Scientist: The target is a DUF6894 domain-containing protein from Pseudomonadota, possibly a single domain: MPRYFFNVRHRPGPAGLAEDREGDELVDVAAAREHALSEAKAVIARDDRPATIRDWMDCSFEITDGDGQLVLTVPFSDTVQEQDED

The starting binder is a nanobody: QWQLVESGGGLVQAGGSLRLSCTASGFTNPILYMGWYRQTAGNEREWVAFINTGGGADYADSVEGRFTISRDNAKNTVYLQMNSLKPEDTAVYYCAALTDNPGSTRLILYWGQGTPVTVSS

Co-folded model of the target and the binder:
């Protein structure tokens, strides 16, 4: 299975990227996207510190493959689905 | 059927105060955050404040120090105390609730109908 690395972008530039050095083996990029959403949801849902709510909503995963190629960027805000009243 | 019911909007002079309230009912999933967005004509909704179940709050820079969000968990109600109001605060204010969605990779954001606030100079 391909290995994907879920790097967290906090802000622009090299210092703003927290690298995932372990990675996870997943079947494809679609599985990597769903893994990233599940992790972002878990962070947002568990965070009970008020100053960090906005910071996580501005973060994204920069997902790289085993060759170091950026294959997908997933904003943490993508975990949020809007529901309007009909 | 879920509902978000807002009240407390109106017309006020610059420098004045208003208190908005919003009550959530009919939700089957846990509400993690409640808060407020606002919208002026021709613009996208802008975030104003959120508060979590533990009472932790965060604010947009434009309102910090002037607005205070609080909640009553037993009633699923949030309040927005708006002090030192400016004409720039004129908008439709929308209550928002962010819920967990167990078994999904998603959280769900719900909107109220909105309550207009006009701050005259």
């Amino acid at each position: 299975m391909p290995r994907y690395f879920f790097n967290v972008r906090h802000r622009p530039g090299p210092a703003g990227l927290a690298e995932d050095r372990e990675g996870d083996e997943l079947v494809d990029v679609a599985a990597a996207r769903e893994h990233a959403l599940s992790e972002a949801k878990a962070v947002i849902a568990r965070d009970d510190r008020p100053a960090t709510i906005r910071d996580w909503m501005d973060c994204s995963f920069e997902i790289t493959d085993g060759d170091g190629q950026l294959v997908l960027t997933v904003p943490f805000s993508d975990t949020v689905q809007e529901q309007d009243e009909d | 059927q879920w509902q978000l019911v807002e009240s407390g909007g109106g017309l006020v002079q610059a420098g004045g105060s208003l208190r908005l309230s919003c009550t959530a009912s009919g939700f089957t999933n846990p509400i993690l955050y409640m808060g407020w967005y606002r919208q002026t004509a021709g613009n996208e909704r802008e975030w104003v404040a959120f508060i979590n179940t533990g009472g932790g709050a965060d604010y947009a820079d434009s309102v910090e120090g002037r607005f205070t969000i609080s909640r009553d968990n037993a009633k699923n109600t949030v309040y927005l105390q708006m002090n030192s109001l400016k004409p720039e605060d004129t908008a439709v204010y929308y209550c928002a609730a962010l819920t967990d969605n167990p078994g999904s990779t998603r959280l769900i954001l719900y909107w109220g109908q909105g309550t207009p606030v006009t701050v005259s100079s």

Numbering each chain sequentially, where do they meet?

Colleague: The binder's CDR3 lies against target helix residues E34 to A45 and pairs backbones along target T79 to Q83. CDR1, CDR2 and nearby framework meet target A45 to R54. All structures and outcomes here are computed predictions, not measurements.

Scientist: What does Y33I/G54R do to affinity?

Colleague: It raises predicted affinity, becoming the running best. In CDR1, I33 still touches target I53 but loses tyrosine's hydrogen bond to the target D47 backbone. In CDR2, R54 adds a salt bridge to that aspartate, where glycine made no stable contact. Charge pairing may help, but neither mutation is tested alone.

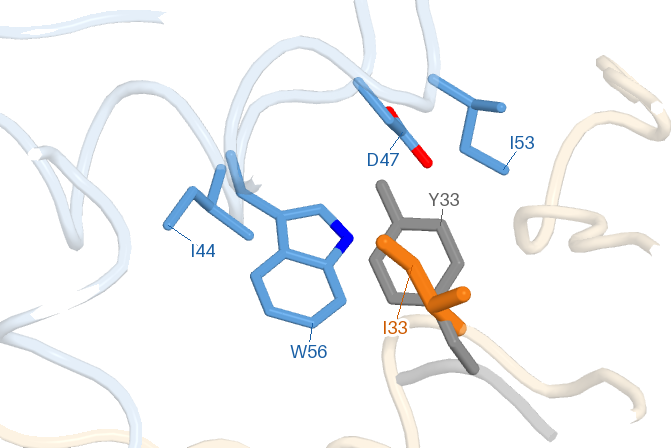
Y33I near target D47 and I53, with the old side chain gray, the new orange and target residues blue. Throughout, dashed lines are the polar contacts of just the one model drawn; the discussion ignores those that don't recur across predictions.

Scientist: Consider L107F. Does it raise, lower or preserve binding?

Colleague: It raises predicted binding greatly and is carried forward. This CDR3 position keeps its backbone bonds and its packing against target K41 and I44, while adding A45 and T79. The larger ring probably fills that space better. Binder N52 also gains hydrogen bonds to target D48.

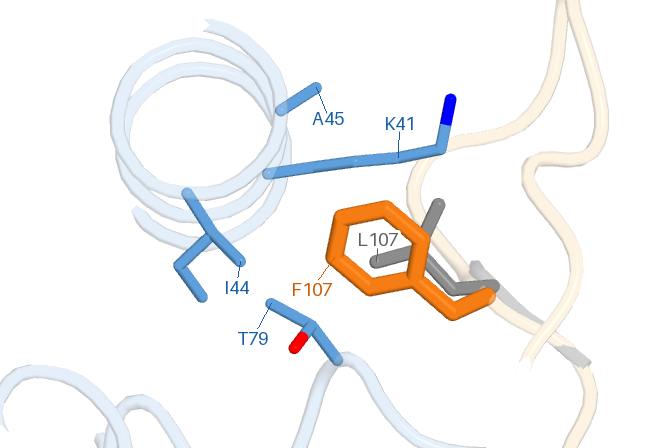
L107F among target K41, I44, A45 and T79.

Scientist: Does the N52R/G56V variant lose affinity?

Colleague: Yes, predicted affinity falls. In CDR2, R52 trades asparagine's hydrogen bonds with target D48 for bonds to the target backbone at I44 and R46, while V56 finds no lasting contact. Binder R54 loses its salt bridge, which in the running best is with target D48. Disturbing that aspartate's partners may be the cost.

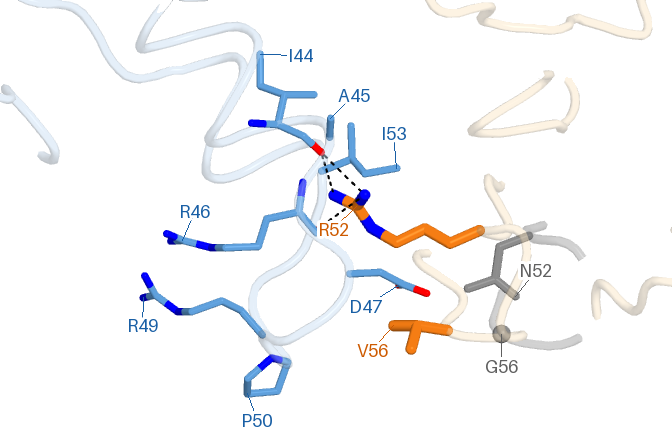
N52R/G56V near target I44, R46, D47 and P50.

Scientist: What happens to binding in the I51Y/R106E variant?

Colleague: It is predicted to drop sharply. CDR2's Y51 loses a marginal contact with target P50. CDR3's E106 gives up arginine's salt bridge to target E34 and hydrogen bond to the target D78 backbone, although a like-charge pairing with target R33 goes too. Binder N52 also loses its bonds to target D48, so either loop could be responsible.

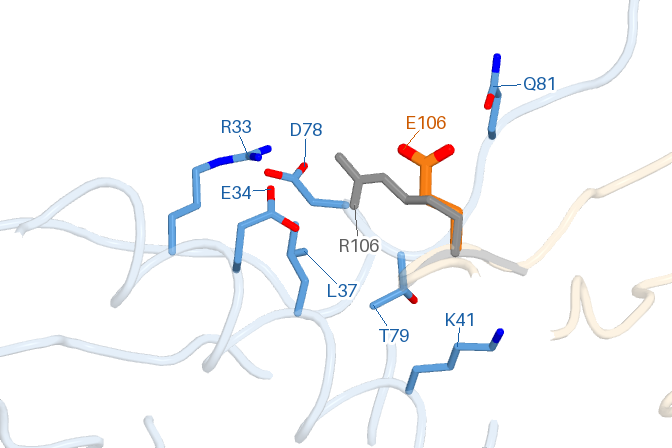
R106E near target R33, E34 and D78.

Scientist: What does D100W/L109K do to affinity?

Colleague: It greatly reduces predicted affinity, leaving no reliable pose. In the running best's CDR3, D100 pairs with target K41 and L109 rests against target V80. Removing a salt bridge and putting charge beside a valine could both hurt.

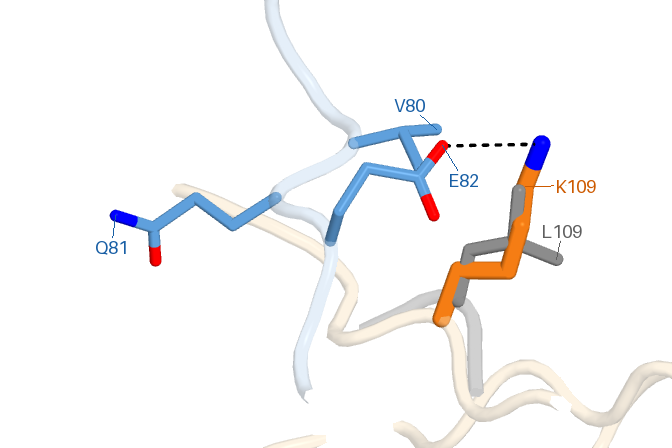
L109K beside target V80, Q81 and E82.

Scientist: Consider G56M/R106L. Does it raise, lower or preserve binding?

Colleague: It preserves predicted binding, and the running best stands. Binder M56 reaches target R49. Binder L106 still lies against target T79 and Q81, but arginine's polar contacts disappear, as does binder T105's hydrogen bond to target E34. Those interactions seem dispensable, unless methionine compensates.

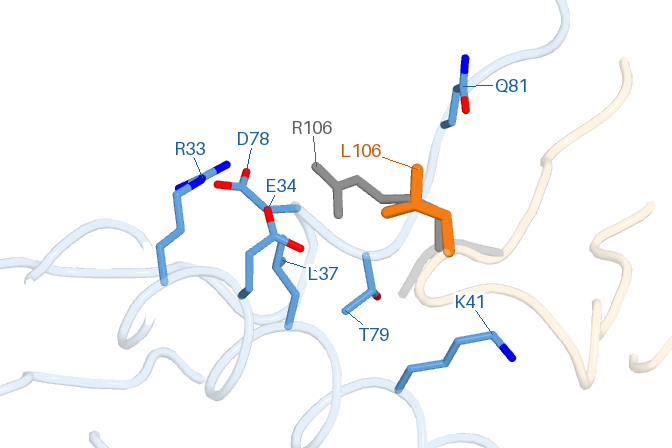
R106L near target E34, T79 and Q81.

Scientist: Does the T105V/F107L variant lose affinity?

Colleague: Yes, modelled affinity is lower. In CDR3, V105 stays against target L37 and S38 and gains a backbone bond to target T79, but lacks the hydroxyl that bonded target E34. Binder L107 no longer packs against target A45 and T79. Undoing the earlier phenylalanine gain is the likely cause.

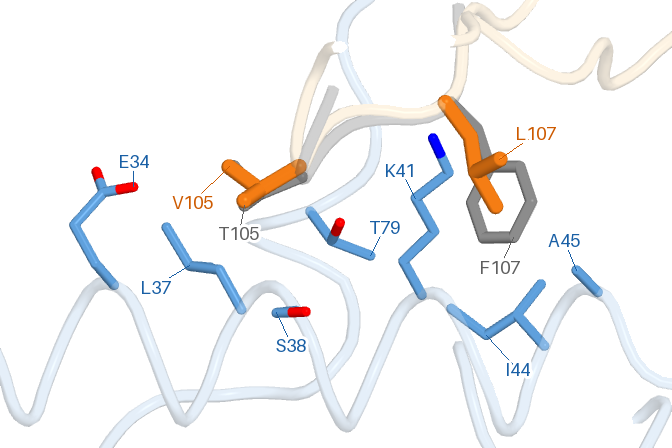
T105V/F107L near target E34, L37, A45 and T79.

Scientist: What happens to binding in the G56F variant?

Colleague: It is predicted to go down. Glycine only grazes target P50, whereas the ring spreads over the target loop from D47 to P50. However, binder N52 loses its bonds to target D48, and binder F50 leaves target P50. The added bulk may displace a better arrangement.

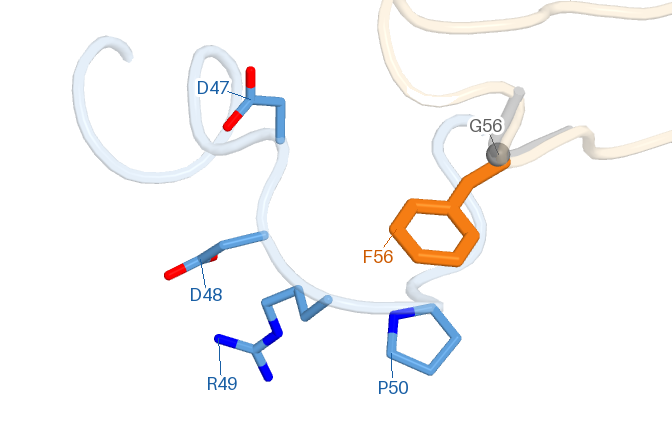
G56F near target D47 to P50, with the old binder laid onto the new pose.

Scientist: What does I108F do to affinity?

Colleague: It leaves predicted affinity about the same and is not kept. This CDR3 side chain adds target Q81 to its contact with target Q83, while binder W2 loses touch with Q83. The changes may cancel.

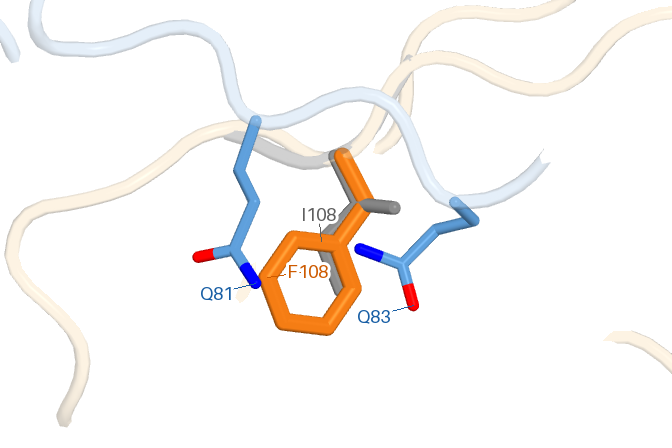
I108F beside target Q81 and Q83.

Scientist: Consider L32G. Does it raise, lower or preserve binding?

Colleague: It lowers predicted binding greatly, with no trustworthy pose. Binder L32 only brushes target D48, so contacts don't explain this. Perhaps leucine supports CDR1's shape and flexible glycine cannot.

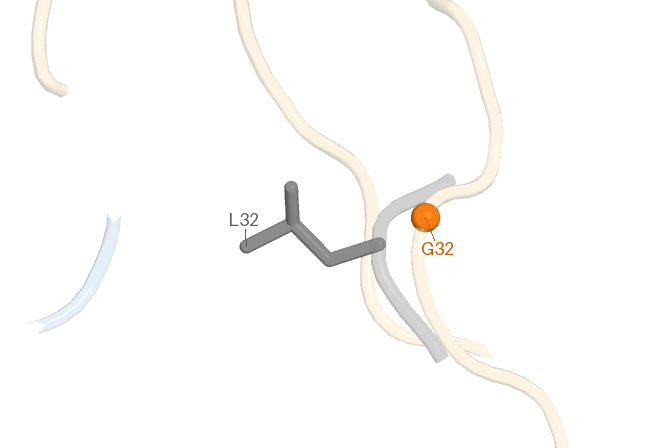
L32G, with the variant laid onto the earlier design's pose.

Scientist: Does the R106P/L109G variant lose affinity?

Colleague: Yes, the predicted loss is large, and the binder cannot be placed confidently. Binder R106 and L109 lie along target T79 to Q83. Proline removes arginine's contacts and constrains the backbone, while glycine removes the side chain touching target V80. Either could unsettle the strand pairing.

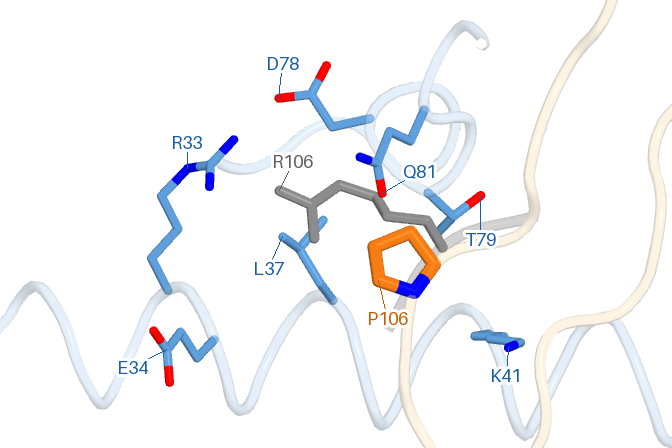
R106P near target E34, D78, T79 and Q81.

Scientist: What happens to binding in the F107S/L109S variant?

Colleague: It is predicted to fall steeply, again without a dependable pose. Serines could still make backbone bonds, but are probably too small and polar to replace binder F107 against the target helix and binder L109 against target V80.

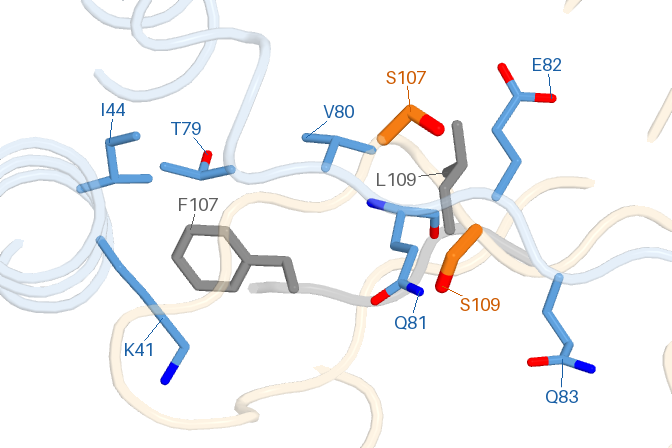
F107S/L109S near target K41, I44 and V80, with the variant laid onto the earlier design's pose.

Scientist: What does T105P do to affinity?

Colleague: It leaves computed affinity essentially alone, so threonine stays. Proline loses the hydrogen bond to target E34 but remains against target L37 and S38, again suggesting that this bond contributes little.

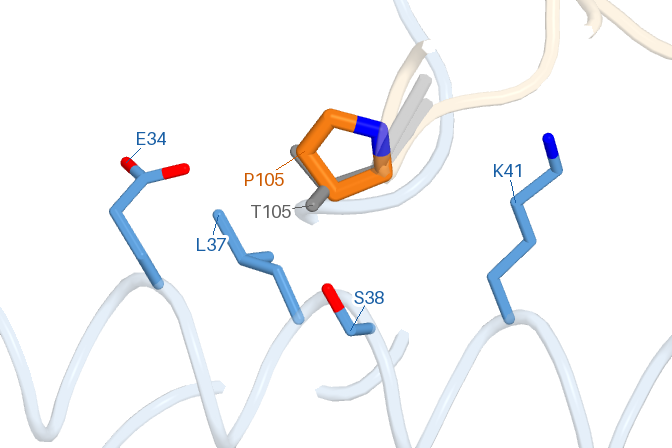
T105P beside target E34, L37 and S38.

Scientist: Consider T105P/F107L. Does it raise, lower or preserve binding?

Colleague: It lowers predicted binding greatly. Binder P105 packs as before, but L107 gives up packing against target A45 and T79, and binder N52 loses its bonds to target D48. Since proline alone is tolerated, losing the ring is the likely cause, perhaps aggravated by a stiffer loop.

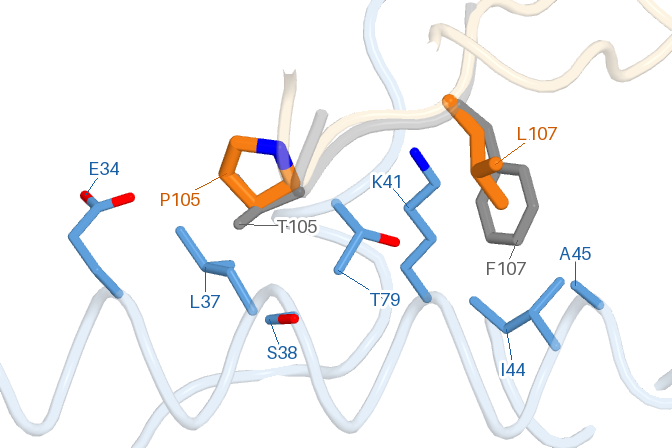
T105P/F107L near target L37, S38, A45 and T79.

Scientist: Does the S104T variant lose affinity?

Colleague: No, it gains predicted affinity and becomes the running best. In CDR3, T104 keeps serine's backbone hydrogen bond to target K41, and binder R106 gains its own to that lysine. Branched threonine may steady the loop around it.

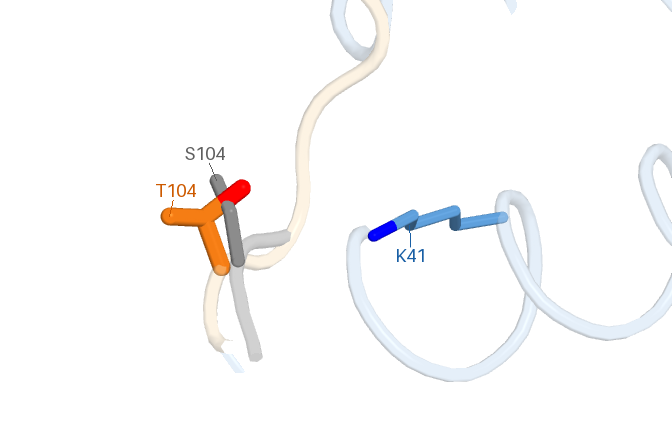
S104T beside target K41.

Scientist: What happens to binding in the Y110T variant?

Colleague: It is expected to stay put, and the mutation is not kept. At the end of CDR3, tyrosine's packing against target Q83 becomes a hydrogen bond to it, apparently an even trade.

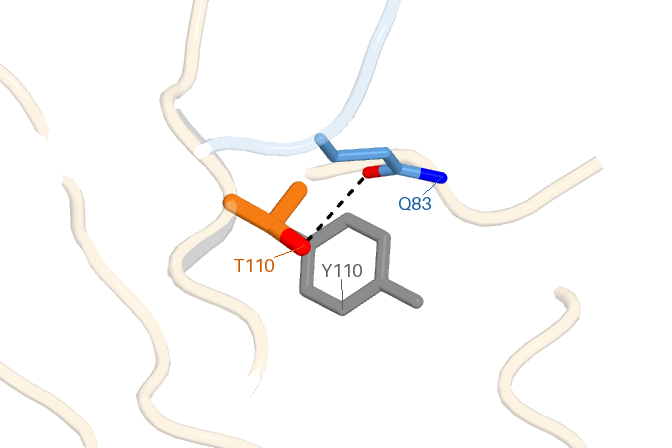
Y110T beside target Q83.

Scientist: Which design is best overall?

Colleague: Y33I/G54R/S104T/L107F, which has a confidently modelled interface and is predicted to bind far better than the start: QWQLVESGGGLVQAGGSLRLSCTASGFTNPILIMGWYRQTAGNEREWVAFINTRGGADYADSVEGRFTISRDNAKNTVYLQMNSLKPEDTAVYYCAALTDNPGTTRFILYWGQGTPVTVSS

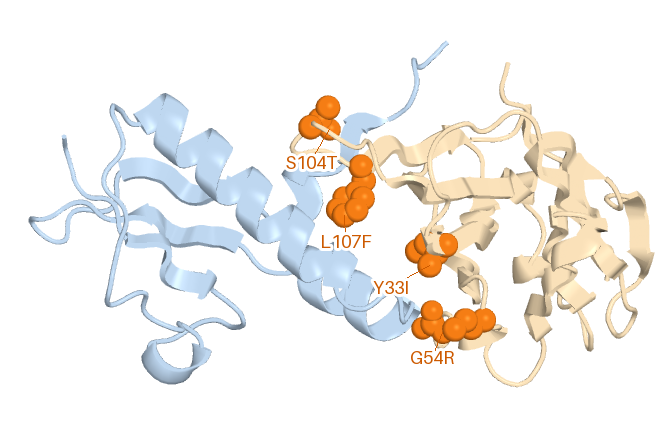
The final complex, with the target pale blue, the binder pale orange and side chains differing from the start as orange spheres.

Scientist: What does this target want from a binder?

Colleague: The predictions favor a CDR3 that pairs with the target strand, with phenylalanine at binder 107 against the helix and, judging from paired mutations, a hydrophobic side chain at 109 against target V80. They favor threonine at binder 104, in a loop that surrounds target K41 with backbone hydrogen bonds and binder D100's negative charge. In CDR2, they favor N52 and R54 engaging target D48, although R54's benefit cannot be separated from that of binder I33.

Binder positions 105, 108 and 110 tolerate some change. The predictions argue against glycine at binder 32, an aromatic ring at 56, shrinking 107, and combinations that put charged or tiny residues at 109. Added contacts seem not to pay when they cost binder N52 its bonds to target D48.